An exposed β-strand asks two things of an antibody: hydrogen-bond partners for its backbone and a fitting surface for its side chains. On this Hsp20/alpha crystallin family protein from Methanoculleus, those side chains mix greasy leucines and isoleucines with a charged arginine, and acidic residues lie nearby. All structures and outcomes here are computed predictions about the interface, not measurements.

Target sequence: MEPTVEIYTTDNDVTVAADLPGFEEHEIRLLFINGTLTIIAGESQVASIDLPPVDPDSMESRYRHGVLEVRFSRGRPIRID

Starting antibody Fv: VH: EVQLVESGGGLVQPGGSLRLSCAASGFTLSKYNIHWVRQAPGKGLEWVAYINTGNGNTYYADSVKGRFTISADTSKNTAYLQMNSLRAEDTAVYYCAREVRAIAGPAPEFDYWGQGTLVTVSS VL: DIQMTQSPSSLSASVGDRVTITCRASQSVSKYLAWYQQKPGKAPKLLIYSTSILQSGVPSRFSGSRSGTDFTLTISSLQPEDFATYYCQQLSGNNTFTFGQGTKVEIK

Predicted complex (target, then binder):
């Protein structure tokens, strides 16, 4: 079974939405490492998504009845002048 | 760049106290779980404690429960380990480490570690 | 509480050898495990997360897998920079953690 994953971008946010039917919340693991969001359901990595620039500190998620939503604020690379 | 720098280690007598600091830079401390892990000379790694800096909840290994207190000052971007009633078996290098951002519970993946600070408990 | 039994405790190997290290959980409670590499005088370095996913910058000769309660770290062709001590870590209980005892990989 291939879960459906979609990415939505606005001026301020990046949102990842995933349909994970058949999984309880405790079976879902979300990791954000080096700009990549990894979604694990049960024993499987179901998505590995390189996001556009986001603030990693802003990651928030919601999971209800098989629908996962992960949201980040958009960020820009920090420049040092 | 993400950095963690431990300080406050030293020589202390049994029954004494010591406070370790873990200064964080390059990230917002309040968004991450922060762990202390120790390693006795010539021995393996032993997990000690962590704090969820977002909600303030703290958790300890049985070997230190009641004697050690982990805390954080988010205004200084610094975590602390207060060690009381120290024993010889507490002698170790103490590392602080940052847990990766994980949703739905804590994770065993610590992606950044400090250099460690040595605590020696000896008569 | 989950106990992590890591084996072997040490091994000697030559450059180019295939090396396998195993961590066994005493109970089938968590399926997620991290592997760390530590060189003398240095802090541990995260090598593999979520049982099998390589951390950025880790060479592809490293791999992780699980079979039941056995978690395996494999180095397909050992290189000189891989001589180190390796640790696994997993959740051991409600919000507590356990490292394996470590495996020292030494040059033959």
């Amino acid at each position: 079974m291939e879960p459906t994953v979609e990415i939505y971008t606005t001026d301020n946010d990046v949102t990842v939405a995933a349909d994970l039917p058949g999984f309880e919340e405790h079976e879902i693991r979300l990791l954000f490492i080096n700009g990549t969001l990894t979604i694990i359901a049960g024993e499987s990595q179901v998505a590995s998504i390189d996001l556009p620039p986001v603030d990693p500190d802003s990651m928030e998620s919601r999971y209800r009845h098989g629908v996962l939503e992960v949201r980040f604020s958009r960020g820009r690379p920090i420049r040092i002048d | 760049e993400v950095q963690l720098v431990e300080s406050g280690g030293g020589l202390v007598q049994p029954g004494g106290s010591l406070r370790l600091s873990c200064a964080a830079s390059g990230f917002t401390l309040s968004k991450y779980n922060i762990h202390w892990v120790r390693q006795a000379p010539g021995k393996g790694l032993e997990w000690v404690a962590y704090i969820n800096t977002g909600n303030g909840n703290t958790y300890y290994a049985d070997s230190v429960k009641g004697r050690f207190t982990i805390s954080a000052d988010t205004s200084k971007n610094t975590a602390y380990l207060q060690m009381n009633s120290l024993r010889a078996e507490d002698t170790a290098v103490y590392y602080c480490a940052r847990e990766v951002r994980a949703i739905a519970g804590p994770a065993p993946e610590f992606d950044y570690w400090g250099q460690g600070t040595l605590v020696t408990v000896s008569s | 509480d989950i106990q992590m039994t890591q084996s072997p405790s040490s091994l000697s190997a030559s450059v180019g050898d295939r090396v396998t290290i195993t961590c066994r959980a005493s109970q089938s409670v968590s399926k997620y495990l991290a592997w760390y590499q530590q060189k003398p005088g240095k802090a541990p370095k995260l090598l593999i997360y979520s049982t099998s996913i390589l951390q950025s910058g880790v060479p592809s000769r490293f791999s992780g897998s699980r079979s039941g309660t056995d978690f395996t770290l494999t180095i397909s062709s050992l290189q000189p920079e891989d001589f180190a001590t390796y640790y696994c870590q997993q959740l051991s209980g409600n919000n507590t953690f356990t490292f394996g005892q470590g495996t020292k990989v030494e040059i033959k």

Numbering is sequential along each chain. Each round edits the parent, the best design so far.

Round 1 tries heavy-chain I103V+A107P with light-chain Y49E. In CDR-H3, Ile103 pairs backbones with target Leu30 and packs against Leu30 and Met59, while Ala107 grazes target Arg29. Framework Tyr49 covers target Leu31 and Ile33. One would expect this variant to bind far more weakly than the parent. No reliable pose emerges. Putting a charge against a greasy patch is a plausible cost, though the edits cannot be separated.

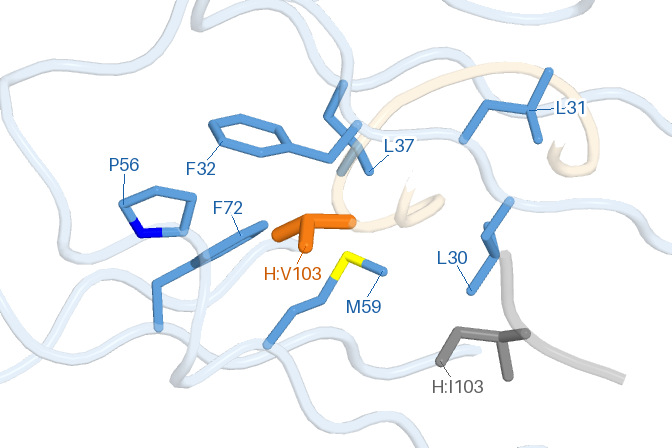
Heavy-chain I103V, overlaid on the parent's pose near target Leu30 and Met59, with the old side chain gray, the new one orange and target residues blue. In every panel, a dashed line is a polar contact in that particular model; the text follows the consensus of the predictions, so the two can differ.

Round 2 combines heavy-chain Y32R with light-chain Y49I+S52R. Tyr32 in CDR-H1 hydrogen-bonds to target Asp57, Tyr49 covers the greasy patch, and Ser52 in CDR-L2 has no steady partner. The set is predicted to make a better binder and becomes the parent. Light-chain Arg52 gains a salt bridge to target Glu43 and a hydrogen bond to its backbone. That may outweigh thinner contacts elsewhere: light-chain Ile49 keeps only target Ile33, and heavy-chain Arg32 just brushes target Pro56 and Asp57.

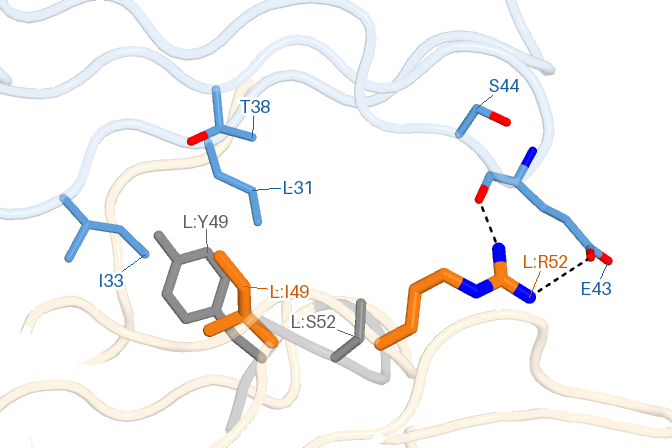
Light-chain Y49I+S52R beside target Leu31, Ile33 and Glu43.

Round 3 brings heavy-chain A102V+P108I and light-chain Y32N. In CDR-H3, Ala102 skims target Leu30, Leu31 and Met59, and Pro108 skims target Arg29, against which Tyr32 of CDR-L1 rests. The variant likely loses heavily to the parent on predicted binding. It cannot be placed with confidence, so crowding by the branched CDR-H3 side chains is only a guess.

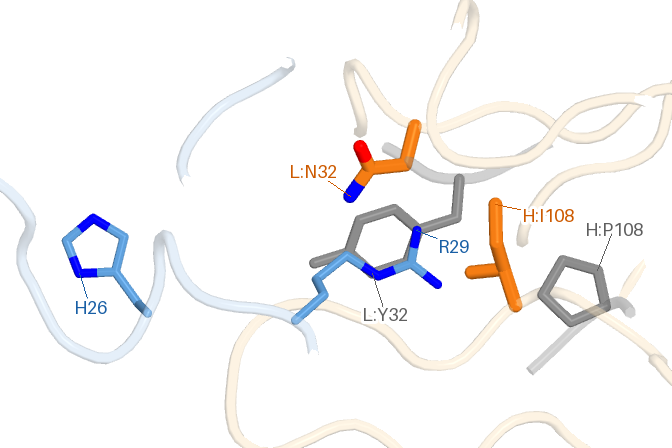
Light-chain Y32N and heavy-chain P108I near target His26 and Arg29.

Round 4 tests heavy-chain R101N with light-chain Y32H+Q55E. Arg101 in CDR-H3 pairs backbones with target Phe32, packs against Phe32 and Pro56, and hydrogen-bonds to the target backbone at Pro56 and Met59. Light-chain Tyr32 rests on target Arg29, and Gln55 in CDR-L2 grazes target Ile33 and Asn34. Here, predicted binding gets much worse. Light-chain His32 keeps its contact and Glu55 has no steady one, while heavy-chain Asn101 merely touches target Met59. Asparagine is probably too short to reproduce arginine's network.

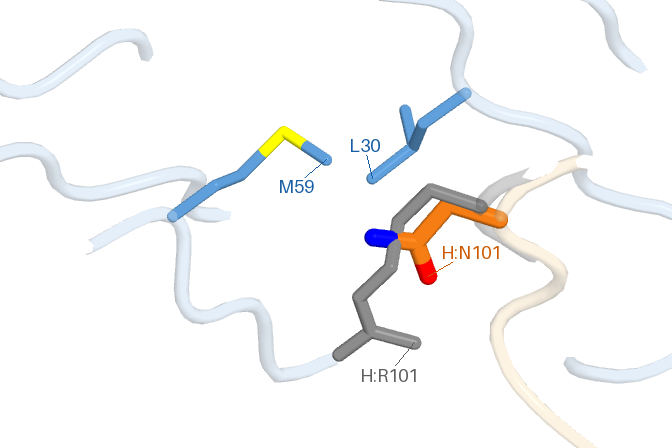
Heavy-chain R101N near target Leu30 and Met59, with the parent overlaid on the new pose.

Round 5 makes light-chain I53V+S56W in CDR-L2. Ile53 lies against target Ile40 and Gln45, while Ser56 has no lasting contact. With these edits in, predicted affinity rises, and both carry forward. Val53 meets target Ile40 and Ser44, and Trp56 reaches target Ile33, perhaps burying more greasy surface. The pose also shifts, adding hydrogen bonds from CDR-H1 to target Asp57 but breaking heavy-chain Arg101's backbone pairing, so the cause may not be local.

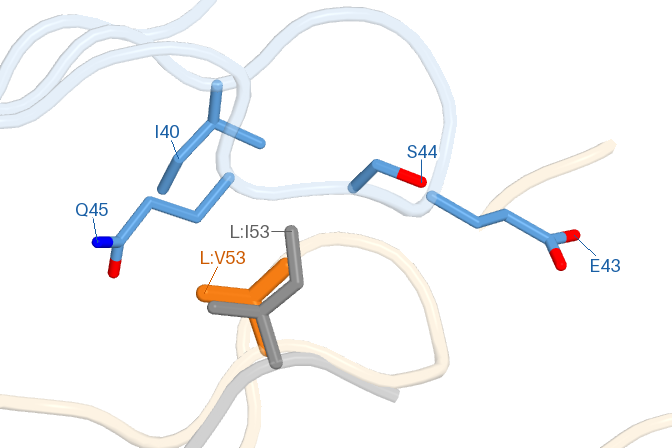
Light-chain I53V near target Ile40, Ser44 and Gln45, with the parent overlaid on the new pose.

Round 6 tries heavy-chain I103V+A107P with light-chain W56S. In this parent, Ile103 pairs backbones with target Ile28 and packs among target Glu25, Ile28, Leu30 and Leu68. Ala107 grazes target Arg29, and Trp56 covers target Ile33. One would expect much weaker binding. Pro107 now leans on the target arginine, but Val103 loses both target leucines and Ser56 hardly reaches the isoleucine. Lost hydrophobic packing is a likely explanation.

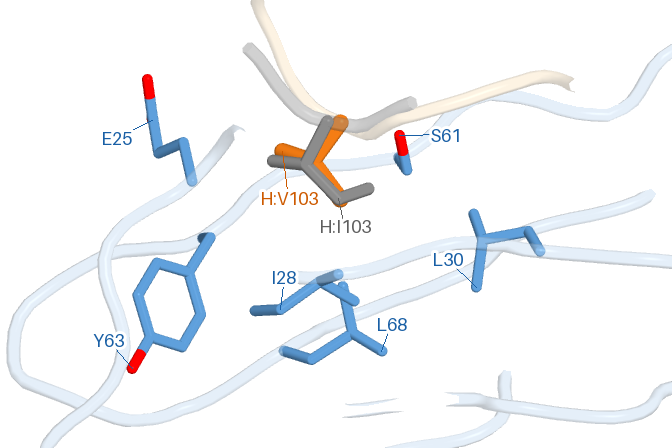
Heavy-chain I103V among target Glu25, Ile28, Leu30 and Leu68.

Round 7 makes one CDR-H3 edit, heavy-chain A104P, where alanine touches target Glu25. It is predicted to yield a better binder and is kept. Pro104 settles against target Arg29 and the pose moves again. Heavy-chain Arg32 forms a salt bridge with target Asp57 as the hydrogen bonds gained in round 5 disappear, and heavy-chain Val100 regains target Ile33. Proline restricts the backbone, so it may hold the loop in a shape that suits the strand.

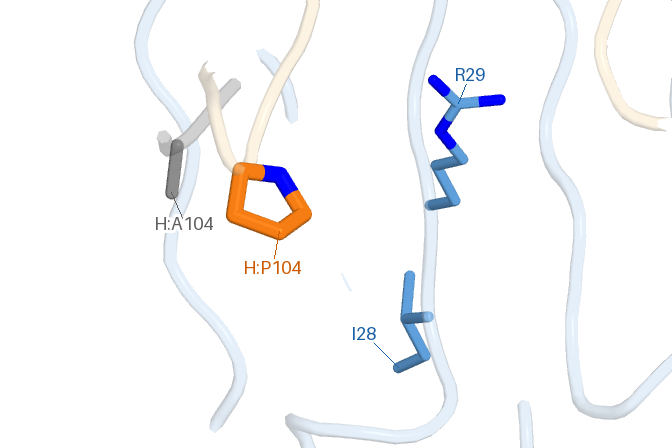
Heavy-chain A104P near target Ile28 and Arg29, with the parent overlaid on the new pose.

Round 8 tests light-chain Y32I, replacing the ring that rests on target Arg29. It likely ties on predicted binding, and the parent stays. Isoleucine makes the same contact, although light-chain Ile49 slips off target Leu31. An aromatic ring seems unnecessary here, perhaps because arginine's stem also offers a hydrocarbon surface.

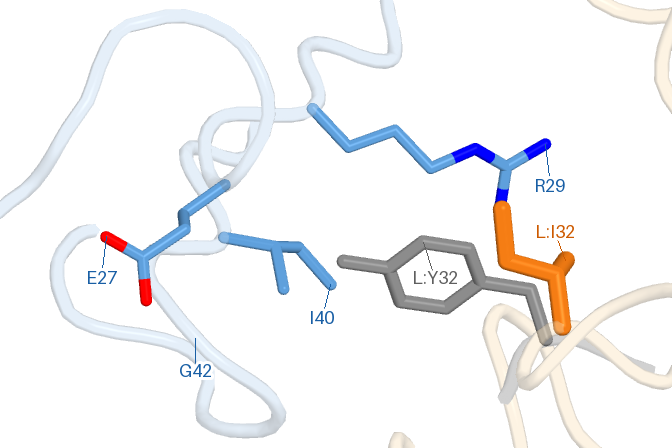
Light-chain Y32I beside target Arg29 and Ile40.

Round 9 makes light-chain Y32Q+S50E. Both old residues engage target Arg29, Tyr32 by packing and Ser50 of CDR-L2 by a hydrogen bond. For this pair, modelled binding gets much worse, with no trustworthy pose to explain it. Glutamate near arginine sounds attractive, but it may not fit where a serine sits.

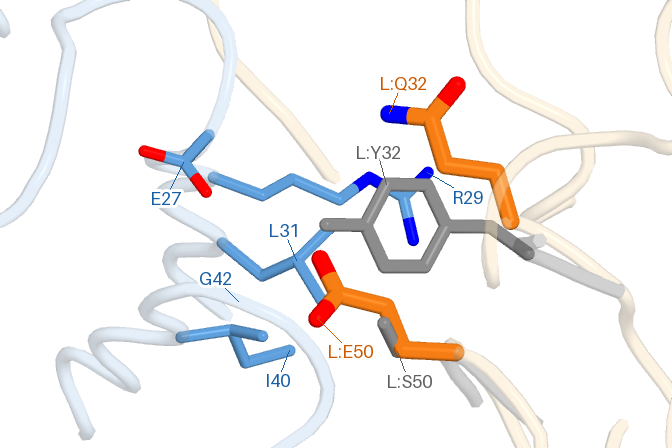
Light-chain Y32Q+S50E, overlaid on the parent's pose near target Arg29, Leu31 and Ile40.

Round 10 tries light-chain Y32P+I49Y+W56S. Tyr32 rests on target Arg29, Ile49 touches target Leu31 and Ile33, and Trp56 no longer has a steady partner. With these edits in, computed affinity rises, giving a new parent. Pro32 keeps the arginine contact and Ser56 stays free. The restored Tyr49 covers the same greasy pair and adds packing and a hydrogen bond with target Thr38, while light-chain Ser50 picks up target Ile40. Tyrosine's ring and hydroxyl plausibly suit this mixed patch, though its share is not isolated.

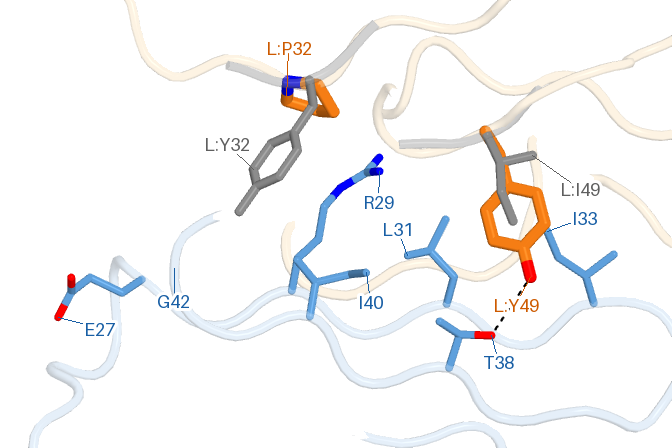
Light-chain Y32P+I49Y with target Arg29, Leu31, Ile33 and Thr38.

Round 11 combines heavy-chain I103H with light-chain P32E+R52H. Ile103 is again paired with target Leu30's backbone and packed against target Leu30, Met59 and Glu60. Pro32 touches target Arg29, and Arg52 hydrogen-bonds to target Glu43's backbone. One would expect far weaker binding than the parent's. No dependable pose appears, but polar histidine may be a poor match for Ile103's largely greasy seat.

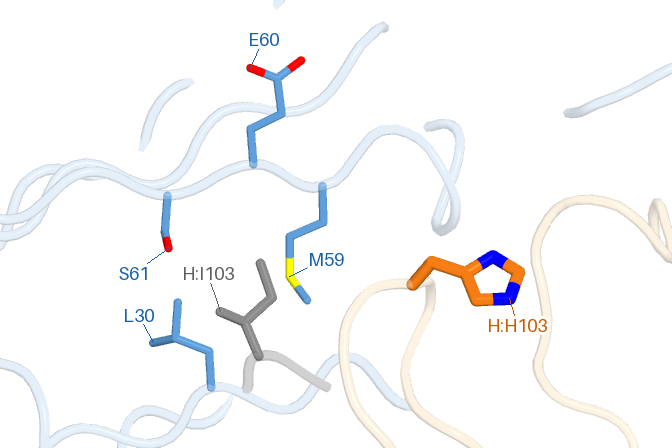
Heavy-chain I103H, overlaid on the parent's pose near target Leu30, Met59 and Glu60.

Round 12 pairs heavy-chain E109Q with light-chain Q55L. Glu109 in CDR-H3 forms a salt bridge with target Arg29, and Gln55 brushes target Ile33 and Asn34. The pair is predicted to leave a poorer binder. Leu55 gains packing against target Ile33, but Gln109 only grazes target Leu31. The pose shifts, and light-chain Ser50 also lets go of target Arg29. The added greasy contact apparently cannot repay the lost polar ones.

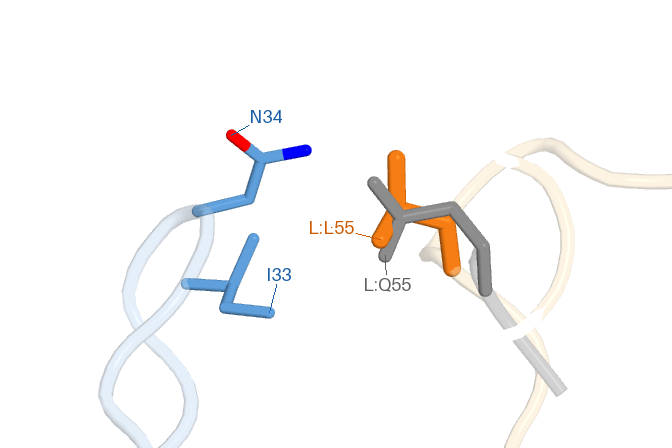
Light-chain Q55L beside target Ile33 and Asn34.

Round 13 makes heavy-chain F27W+R32F+A102Y. Phe27 in CDR-H1 just reaches target Ile80, Arg32 packs and forms a salt bridge with target Asp57, and Ala102 skims target Arg29, Leu30, Leu31 and Met59. The trio likely loses on predicted binding by a wide margin, and its placement is uncertain. Phenylalanine cannot keep the salt bridge, and tyrosine may crowd the strand.

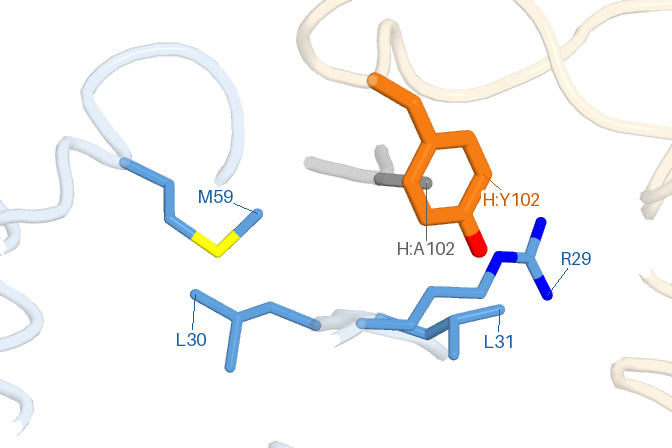
Heavy-chain A102Y, overlaid on the parent's pose near target Arg29, Leu30, Leu31 and Met59.

Round 14 tests heavy-chain A102R+Y112G. Ala102 sits close to the strand, and Tyr112 in CDR-H3 hydrogen-bonds to target Asn34. Predicted binding gets much worse, again without a convincing pose. Glycine discards the tyrosine side chain, and arginine may overfill the alanine's space. Valine, tyrosine and arginine at heavy-chain 102 all point toward limited room, though each comes with other edits.

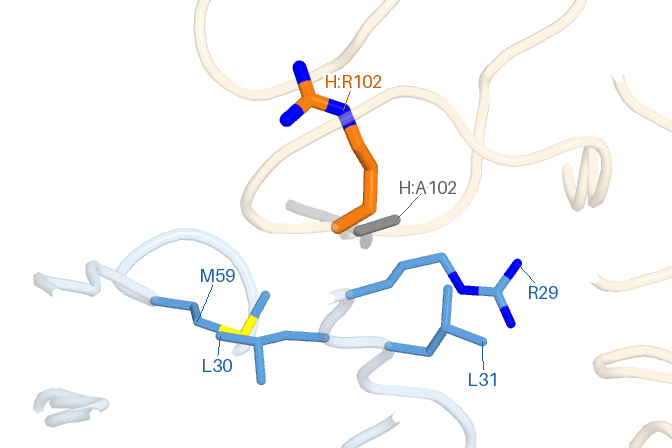
Heavy-chain A102R near target Arg29, Leu30, Leu31 and Met59.

Round 15 tries heavy-chain E99Q with light-chain P32Y+R52S. Glu99 in CDR-H3 has no steady target contact, Pro32 touches target Arg29, and Arg52 holds target Glu43's backbone. With these edits in, predicted affinity falls sharply. Tyr32 packs against target Arg29 and Ile40, while Gln99 and Ser52 find no lasting partner. Light-chain Tyr49 also loses its packing with target Thr38. Removing Arg52 may matter, or Glu99 may support the loop from within; the contacts cannot settle it.

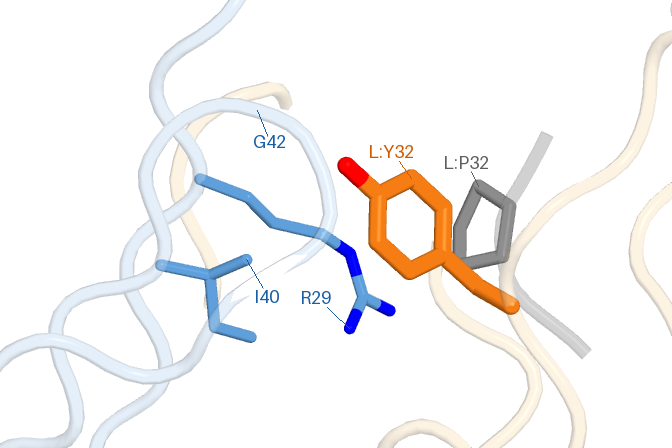
Light-chain P32Y beside target Arg29, Ile40 and Gly42.

Round 16 combines heavy-chain R101Y+E109Y with light-chain S50Y. Arg101 hydrogen-bonds to the target backbone at Phe32 and Met59 and lies against target Pro56 and Met59, while Glu109 and Ser50 both hold target Arg29. One would expect this variant to bind far more weakly. No firm pose results, but bulky neutral rings would remove the salt bridge and probably disturb both hydrogen-bond networks.

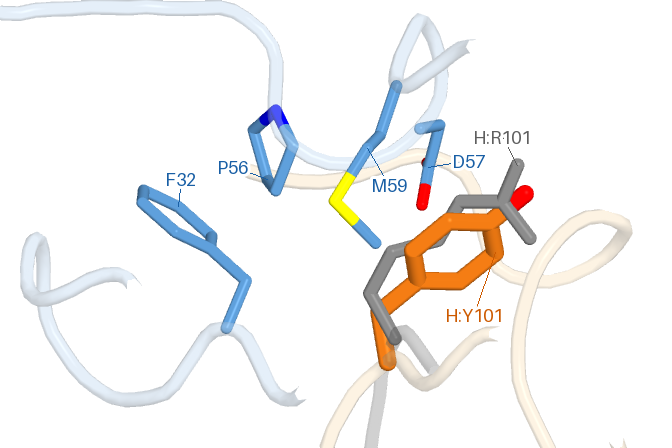
Heavy-chain R101Y, overlaid on the parent's pose near target Phe32, Pro56, Asp57 and Met59.

The best design overall comes from round 10 and is predicted to bind far better than the start, with a confidently modelled interface. It carries heavy-chain Y32R+A104P and light-chain Y32P+S52R+I53V.

Final sequence: VH: EVQLVESGGGLVQPGGSLRLSCAASGFTLSKRNIHWVRQAPGKGLEWVAYINTGNGNTYYADSVKGRFTISADTSKNTAYLQMNSLRAEDTAVYYCAREVRAIPGPAPEFDYWGQGTLVTVSS VL: DIQMTQSPSSLSASVGDRVTITCRASQSVSKPLAWYQQKPGKAPKLLIYSTRVLQSGVPSRFSGSRSGTDFTLTISSLQPEDFATYYCQQLSGNNTFTFGQGTKVEIK

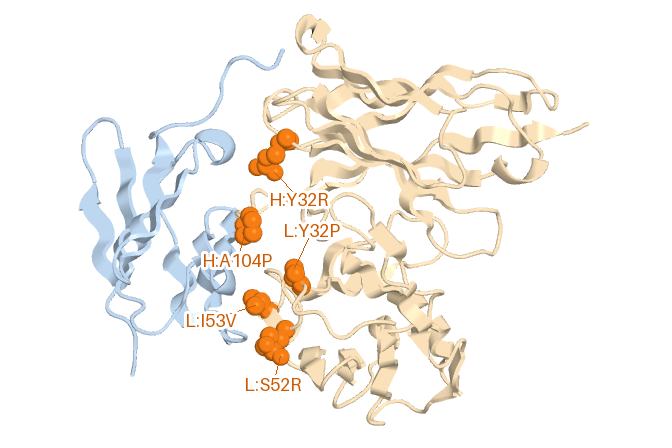
The final complex, with the target pale blue, the binder pale orange and side chains that differ from the start as orange spheres.

The predictions favor a CDR-H3 that pairs backbones with the target strand at Leu30 and Phe32. On the heavy chain, that means a long arginine at 101 reaching target Met59, a small alanine at 102, a greasy isoleucine at 103 and a proline at 104, the only edit to improve predicted binding alone. Around this core they favor complementary charges: heavy-chain Glu109 for target Arg29, heavy-chain Arg32 for target Asp57, and light-chain Arg52 near target Glu43.

Heavy-chain Val100 and light-chain Tyr49 cover the greasy patch around target Ile33, while heavy-chain Tyr112 and the small light-chain Ser50 supply hydrogen bonds. Light-chain 32 accepts tyrosine, isoleucine or proline against target Arg29. The predictions disfavor bulk at heavy-chain 102, a shorter or polar residue at 103, replacing Arg101 or Glu109, and acids at light-chain 32, 49 or 50, though each of these warnings rests on edits made in combination.